Nanobody mutations against a YncE family protein

The target is a YncE family protein from Gammaproteobacteria.

Target sequence: MPIQLFVTPDSRTLVVANQGSREKPGNSVSVVDLEGFKVTKTVETGAGAHGVVIDREGRYAYVTNSFADSVSKVDVKAGKVVGTVPVSKNPNGINMTP

Starting nanobody, numbered sequentially along the chain: QVQLQESGGGLVQAGGSLRLSCAASGITGDVLLMAWYRQTPGKQRERIAIIFQNGDINYVDSVKGRFTISRDDAKNTMYLQMNSLIPEDTAVYYCNLLLYEGEKLYAFWGRGTQVTVSS

Predicted structure:
Amino acid sequence: MPIQLFVTPDSRTLVVANQGSREKPGNSVSVVDLEGFKVTKTVETGAGAHGVVIDREGRYAYVTNSFADSVSKVDVKAGKVVGTVPVSKNPNGINMTP
Amino acid sequence: QVQLQESGGGLVQAGGSLRLSCAASGITGDVLLMAWYRQTPGKQRERIAIIFQNGDINYVDSVKGRFTISRDDAKNTMYLQMNSLIPEDTAVYYCNLLLYEGEKLYAFWGRGTQVTVSS
């Protein structure tokens, strides 16, 4: 399974999902500074952390937590979760929120 | 243990070309990216080119159109083709590699290869 990651538009910061395995799913993302080439933060998000997308401004990463049925909004610069939203069971409501 | 071996540095006249190679051995996990950095004395190390696992490439503006990064996955080797060299390109060039293994990230650096561009 490819490791899910996303780079900020300025190419200075990489966010990597610490996915784990099906038996031991991961629950965090790593924030990597590409200028100094080091991990600056590990941010706990939720069970089954997997998909990562970053907004056009490079400010927020949205991380899917497949086993917690949620999406975490991560402030990339601060290295912390600033919001978590549940994924609705309603098939008409929520599926494709980036 | 992951080891990176650079080659291809040397002395070249301005306007000339060099091709750097970075051979990786001992890889035990997923290579998320490989990159080239350079450093001149008294300055901070500068990232100049990255190639990501999915093939996406990024360059710093000062080398766009002159340098080309590429990768041969079968050989675990990354290349930097450097064309239209100018004296400001003189530096020690380092390759590096970000490895994902056991839910941890590991950074590995080569020892560097000197590139000297004479006017």
């Amino acid at each position: 399974m490819p490791i899910q990651l996303f780079v900020t538009p300025d190419s200075r910061t990489l966010v990597v999902a610490n996915q784990g395995s099906r038996e031991k799913p991961g629950n965090s993302v790593s924030v990597v500074d590409l200028e100094g080439f080091k991990v600056t933060k590990t941010v706990e998000t939720g069970a089954g952390a997997h998909g990562v997308v970053i907004d056009r401004e490079g400010r927020y990463a949205y991380v899917t937590n497949s086993f917690a049925d949620s999406v975490s909004k991560v402030d990339v610069k601060a290295g912390k979760v600033v919001g978590t939203v549940p994924v609705s069971k309603n098939p008409n409501g929520i599926n494709m929120t980036p | 243990q992951v080891q990176l071996q650079e080659s291809g540095g040397g002395l070249v006249q301005a306007g000339g070309s060099l091709r750097l190679s970075c051979a990786a051995s001992g890889i035990t996990g997923d290579v998320l990216l490989m990159a080239w950095y350079r450093q001149t004395p008294g300055k901070q190390r500068e990232r100049i080119a990255i190639i990501f696992q999915n093939g996406d490439i990024n360059y710093v503006d000062s080398v766009k159109g002159r340098f080309t990064i590429s990768r041969d996955d079968a050989k675990n080797t990354m290349y930097l083709q450097m064309n239209s060299l100018i004296p400001e390109d003189t530096a020690v060039y380092y390759c590096n590699l970000l490895l994902y293994e056991g839910e941890k990230l590991y950074a590995f650096w080569g020892r560097g290869t000197q590139v000297t561009v004479s006017s």

Every structure and binding outcome described here is a computational prediction, and none has been measured.

1. Y100→I replaces a CDR3 tyrosine that rests against target I3 and N18 and hydrogen-bonds to the backbone of target Q19. The design strongly underperforms the starting sequence in silico. No reliable binding mode emerges, so a β-branched isoleucine may be a poor substitute for the ring and its hydroxyl.

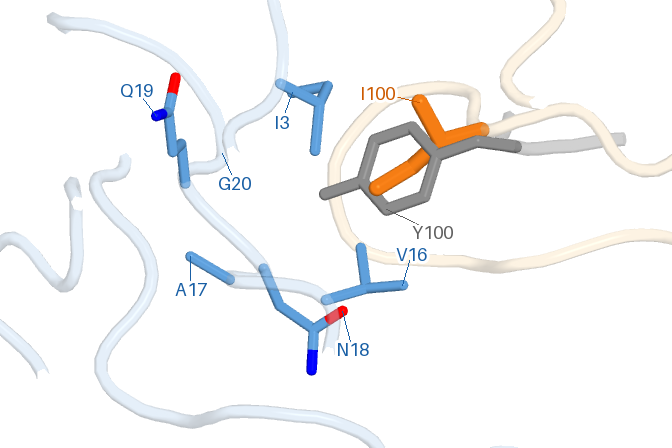
Y100→I near target I3, N18 and Q19, with the old side chain in gray, the new one in orange and target residues in blue. Only one of the repeated predictions is pictured each time, with dashes for its possible hydrogen bonds; the discussion ignores those that don't recur across predictions.

2. F52→I/N96→Y/Y100→E changes residues that touch target V7, F37 and the I3/N18/Q19 patch, respectively. Computed binding goes down sharply. The nanobody cannot be placed with confidence, and no single mutation can be blamed.

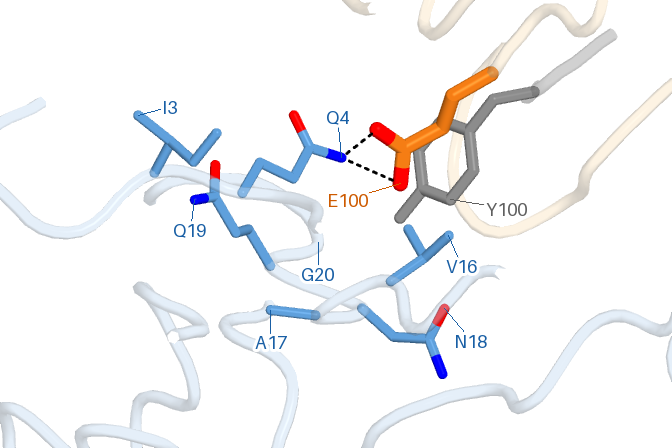
Y100→E beside target I3, N18 and Q19.

3. Y100→R/E103→G/Y106→F alters the same tyrosine, a glutamate lying against target G20, and a residue with no lasting target contact. The calculation disfavors the combination. R100 hydrogen-bonds to the backbone of target A17, G103 grazes target N18, and F106 remains unengaged. Binder F52 gains target L5 and L14, but binder positions 30 and 100 both lose target I3, which may matter more.

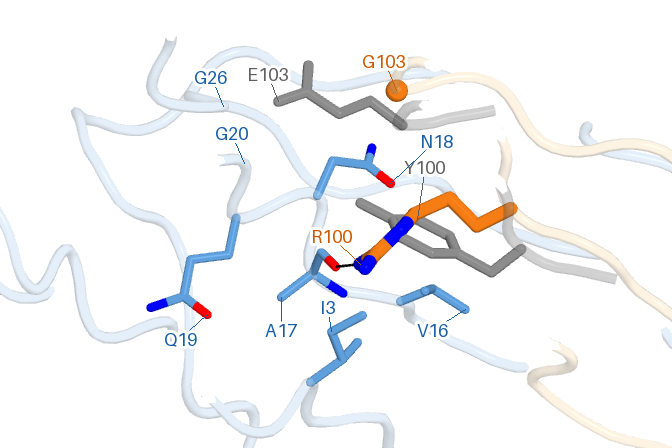
Y100→R/E103→G with target I3, A17, N18 and G20.

4. L33→K/L105→Q exchanges two leucines, the first against target F37 and the second against target V16 and V39. This is predicted to be severely damaging. No dependable complex forms, plausibly because polar side chains now face hydrophobic surfaces.

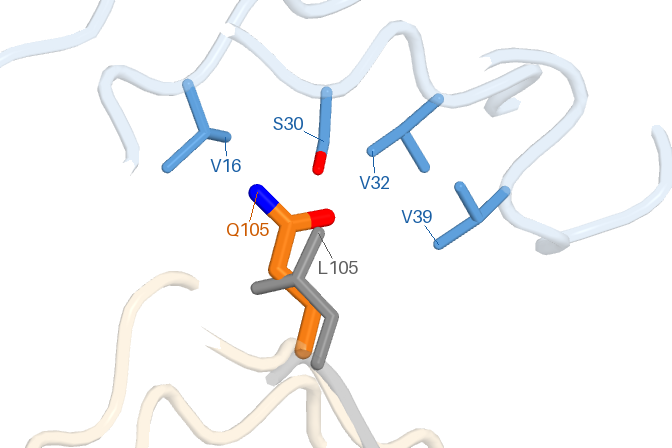
L105→Q, superimposed on the parent's pose, with target V16, S30 and V39.

5. Y100→G/A107→K removes the ring beside target I3 and N18 and lengthens a residue touching target F37. The pair is predicted to destabilize the complex greatly. The binding mode is unresolved; lost packing or a charge beside the target's phenylalanine could be responsible.

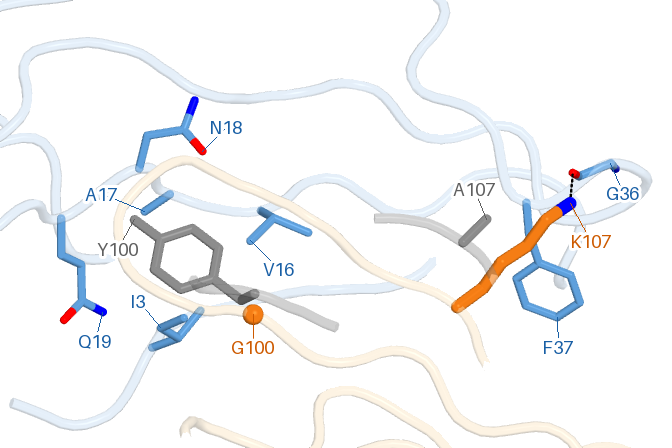
Y100→G/A107→K with target I3, N18 and F37.

6. E103→G, on its own, removes the CDR3 side chain that meets target G20. Computed binding goes up substantially, and this design becomes the parent sequence. G103 only brushes target N18, while binder R47 adds packing against target S11 and binder L98 loses target F37. These contacts do not explain the gain, which may come from shedding a poorly placed negative charge. Design 3 also carried this mutation, suggesting that its loss arose from the other changes.

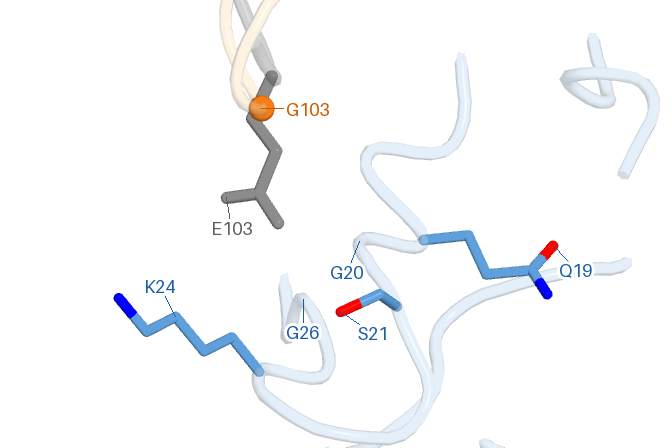
E103→G near target Q19, G20 and K24.

7. L32→V/A107→P shortens a CDR1 leucine touching target I3, L5 and V16 and replaces the alanine against target F37. The design outperforms its parent in silico and is carried forward. Binder V32 keeps only target I3, and P107 stays on target F37. Binder Q53 gains a hydrogen bond to the backbone of target I3, and binder L98 regains target F37. Proline may stiffen CDR3 and valine may allow a closer approach, but their contributions are not separated.

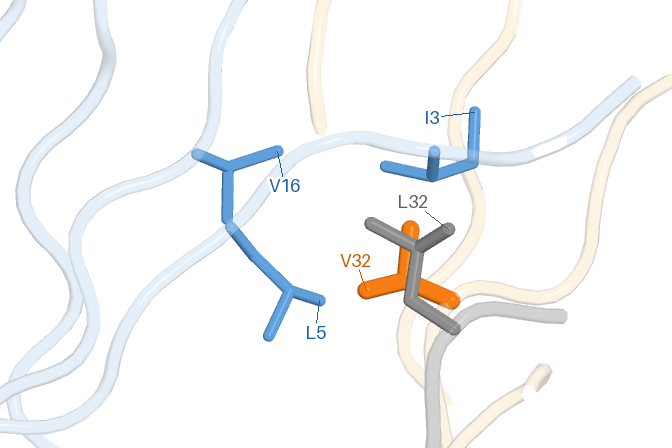
Binder L32→V with target I3, L5 and V16.

8. L105→A trims a CDR3 leucine that covers target V16, S30 and V39. The calculation strongly disfavors it. Alanine scarcely reaches target N18 and V39, binder F52 loses target L5, and binder N58 loses its hydrogen bond to target S11. Although binder Y100 picks up target V16, this version of the loop probably leaves the valines poorly covered.

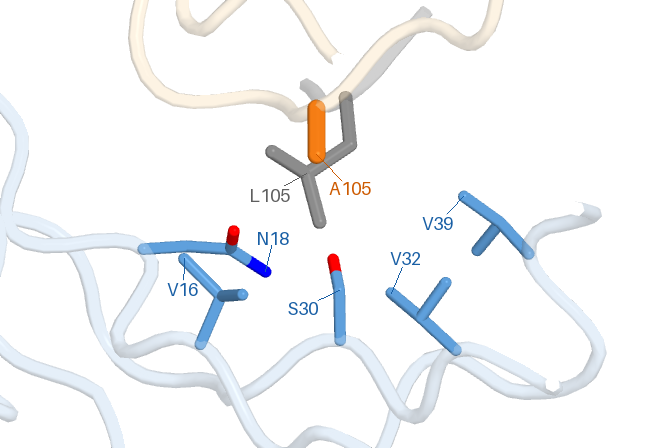
L105→A facing target V16, S30 and V39.

9. G103→H adds a side chain where glycine lightly touches target N18. Computed binding is essentially unchanged, and the parent sequence is kept. Histidine lies against target G20 and K24 and hydrogen-bonds to the latter's backbone. There is evidently room here, which suggests that the original glutamate's drawback was charge more than size.

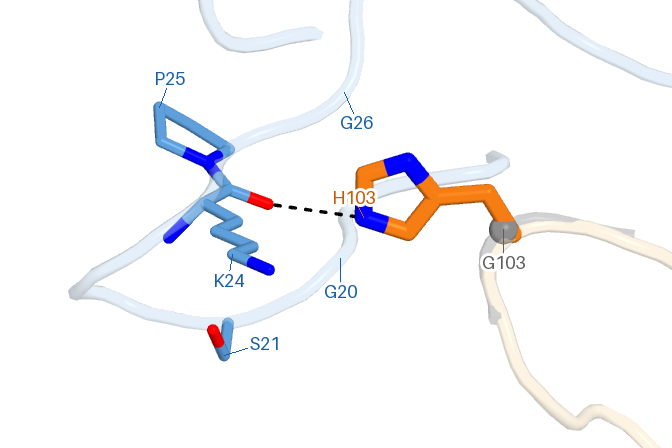
G103→H beside target G20 and K24.

10. N58→K replaces a CDR2 asparagine that hydrogen-bonds to target S11. The mutation is predicted to be tolerated, with no clear gain, and is not retained. Lysine rests against target V7 instead, perhaps trading one modest contact for another.

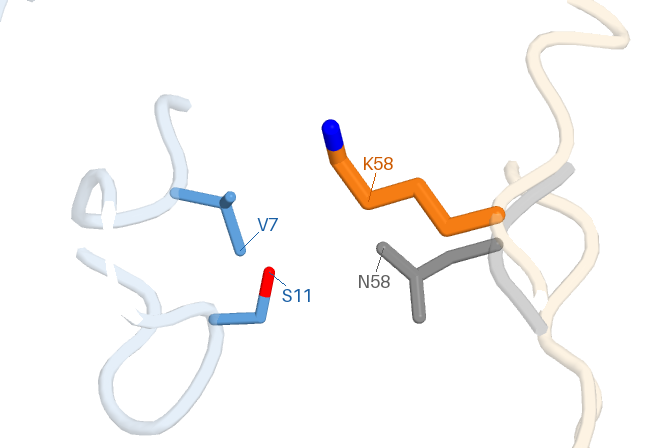
N58→K with target V7 and S11.

11. Y100→L/K104→R/L105→A changes three CDR3 residues. The tyrosine touches target I3 and N18 and hydrogen-bonds to the target backbone at Q19 and G20, the lysine has no persistent contact, and the leucine covers target V16, S30 and V39. The combination is predicted to be advantageous and becomes the parent sequence. L100 keeps the packing without the hydrogen bonds, while R104 and A105 only skim the target. Binder V32 gains target V16 and binder P107 gains target V39, possibly covering for the missing leucine. L105→A was very costly alone, so its effect appears to depend on its neighbors.

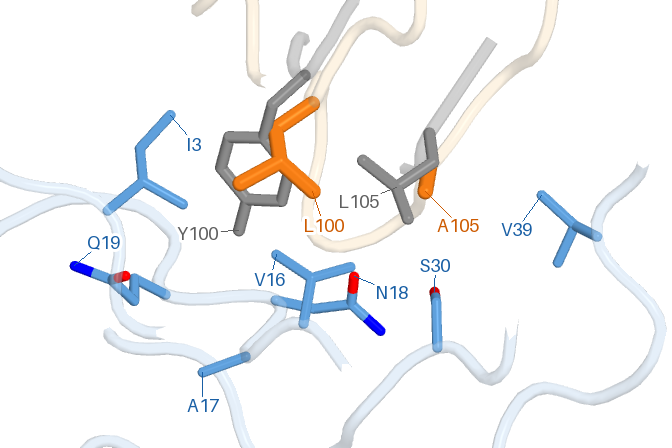
Y100→L/L105→A with target I3, V16, N18 and V39.

12. L98→I/A105→G reshapes a leucine against target F37 and removes a methyl group just within reach of target N18, S30 and V39. Computed binding drops steeply. No trustworthy pose is found; altered branching, a more flexible loop, or both may be the cause.

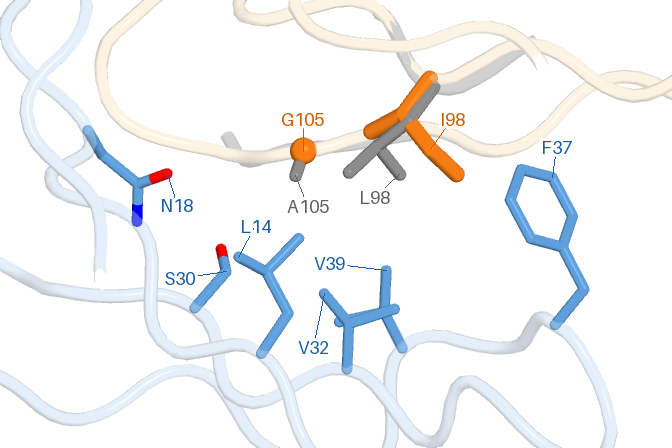
L98→I/A105→G, superimposed on the parent's pose, with target S30, F37 and V39.

13. A105→V enlarges the alanine that skims target N18, S30 and V39. The design performs on a par with the parent sequence in silico and is not adopted. Valine settles against target V16, S30 and V39, and binder L98 reaches target V32. Binder P107 loses target V39, however, so packing may simply be redistributed.

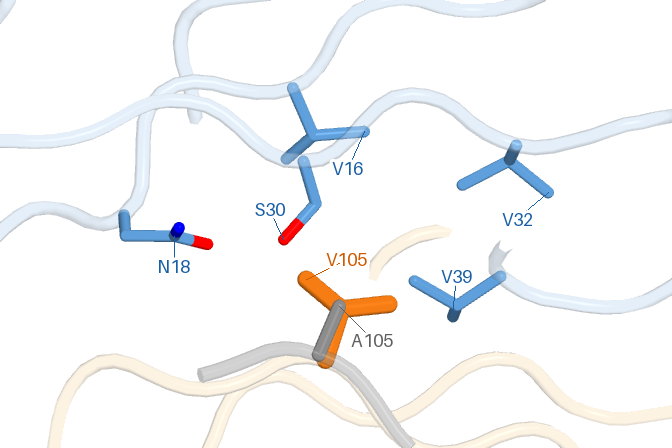
A105→V among target V16, S30, V32 and V39.

14. R104→Y/A105→H puts rings at two positions that graze target N18, the second also brushing target S30 and V39. The complex is predicted to be markedly destabilized. Y104 stays peripheral, whereas H105 contacts target V16 and hydrogen-bonds to target N18 and S30. Binder V32 and P107 lose target V16 and V39, respectively, hinting that the added bulk displaces useful hydrophobic packing.

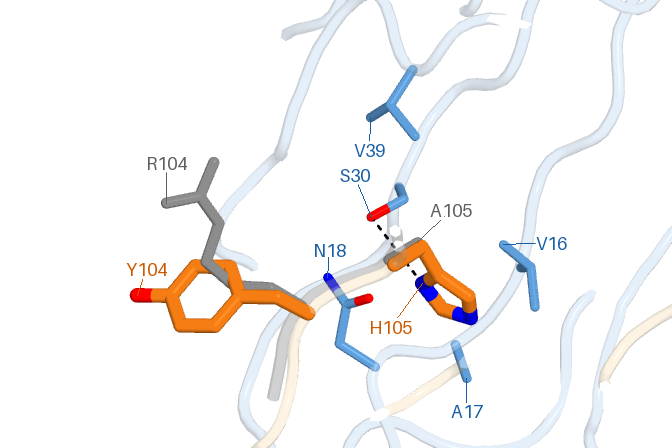
R104→Y/A105→H with target V16, N18 and S30.

15. V32→H/Q53→I/G103→N replaces the valine on target I3 and V16, the glutamine bonded to the target backbone at M1 and I3, and the glycine near target N18 and S28. The design underperforms by a wide margin in silico. H32 shifts toward target Q4 and L5, I53 hardly reaches target L5, and N103 hydrogen-bonds to target N18, N27 and S28. These new bonds may not repay the loss of the glutamine's backbone bonds and of binder L98's contact with target F37.

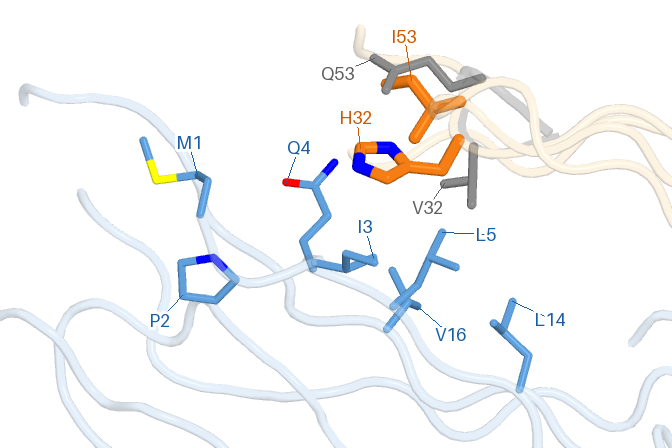
Binder V32→H/Q53→I with target M1, I3, Q4 and L5.

16. V32→P changes only the binder valine against target I3 and V16. Computed binding goes down. Proline makes glancing contact with target Q4 and L5, and binder Q53 loses its hold on target M1 and I3. The valine therefore seems to help position the target's first residues against CDR2.

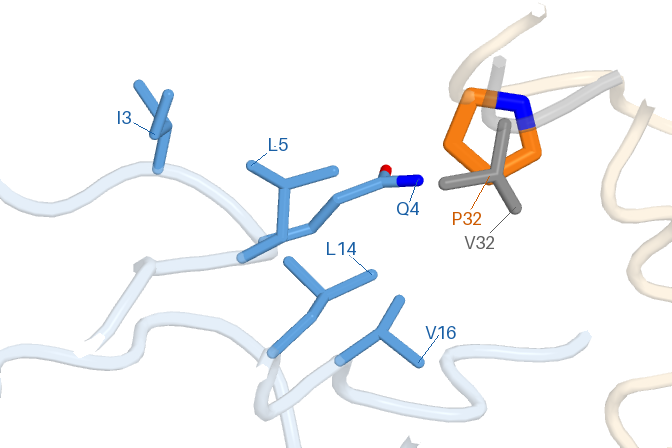
Binder V32→P near target I3, Q4, L5 and V16.

17. L33→Y/L100→Y enlarges the leucine against target F37 and restores tyrosine where leucine touches target I3 and N18. The calculation heavily disfavors the pair. No convincing complex is obtained. Tyrosine could crowd binder position 33, but the design also recreates the Y100 and A105 pairing of design 8.

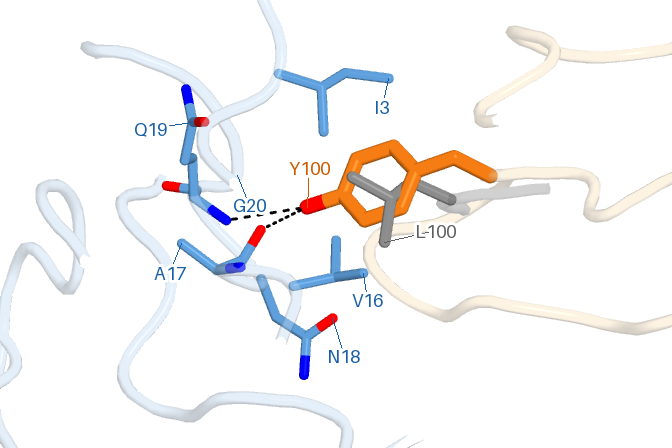
L100→Y beside target I3, N18 and Q19.

18. L33→F/G103→K replaces the leucine on target F37 and the glycine that brushes target N18 and S28. The change is predicted to be highly damaging. F33 contacts target L34 and F37, and K103 reaches target T42. Binder V32 loses target I3 and V16, and binder Y37 loses its hydrogen bond to the backbone of target L34. The larger side chains may shift the nanobody, though neither is tested alone.

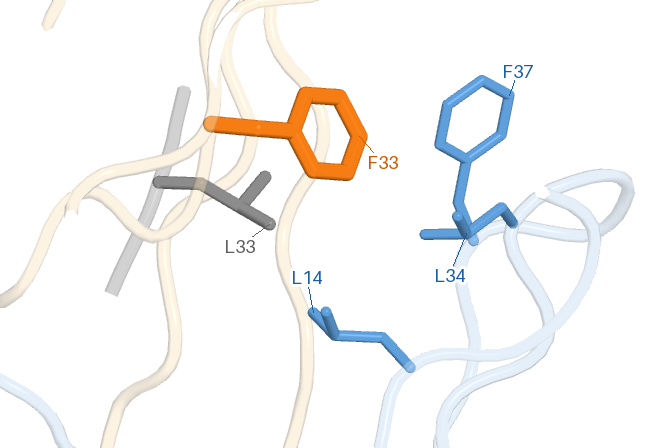
L33→F with target L14, L34 and F37.

The best sequence overall is design 11, which carries L32→V/Y100→L/E103→G/K104→R/L105→A/A107→P. It far outperforms the starting nanobody in silico, and its interface is predicted with confidence.

Final sequence: QVQLQESGGGLVQAGGSLRLSCAASGITGDVVLMAWYRQTPGKQRERIAIIFQNGDINYVDSVKGRFTISRDDAKNTMYLQMNSLIPEDTAVYYCNLLLLEGGRAYPFWGRGTQVTVSS

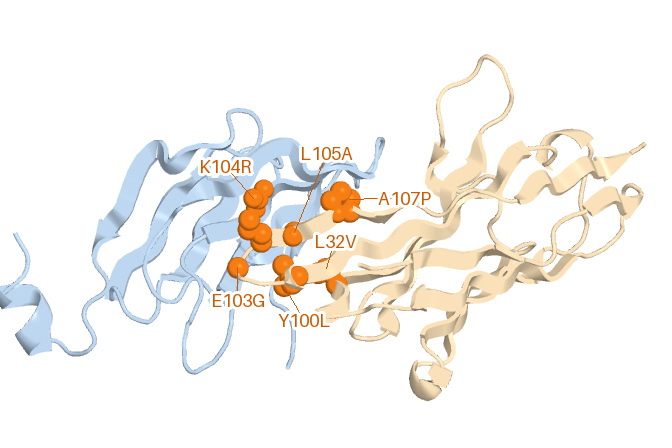
The final complex, with the target in pale blue, the binder in pale orange and side chains that differ from the start as orange spheres.

The predictions favor a binder that surrounds target F37 with largely nonpolar contacts, here from L33, Y37, N96, L98, P107 and W109. Binder V32 and L100 supply aliphatic packing around target I3, while binder F52 covers target L5 and V7 and binder I50 meets target L34. Hydrogen bonds run to the target backbone, from binder Y37 to L34, R47 to S11, and Q53 to M1 and I3. Binder R47 also forms a salt bridge with target E35.

In CDR3, the calculations prefer glycine or histidine to glutamate at position 103, and accept alanine or valine at 105 alongside L100 and R104. They disfavor proline at binder position 32 and, in the backgrounds tried, isoleucine at 100 and alanine at 105 paired with Y100. Combinations with a charged or aromatic residue at 33, or with glycine, glutamine or histidine at 105, also fare poorly, although those mutations are never isolated. Overall, predicted binding benefits more from preserving the hydrophobic packing and the framework and CDR2 bonds to the target backbone than from adding polar contacts through CDR3.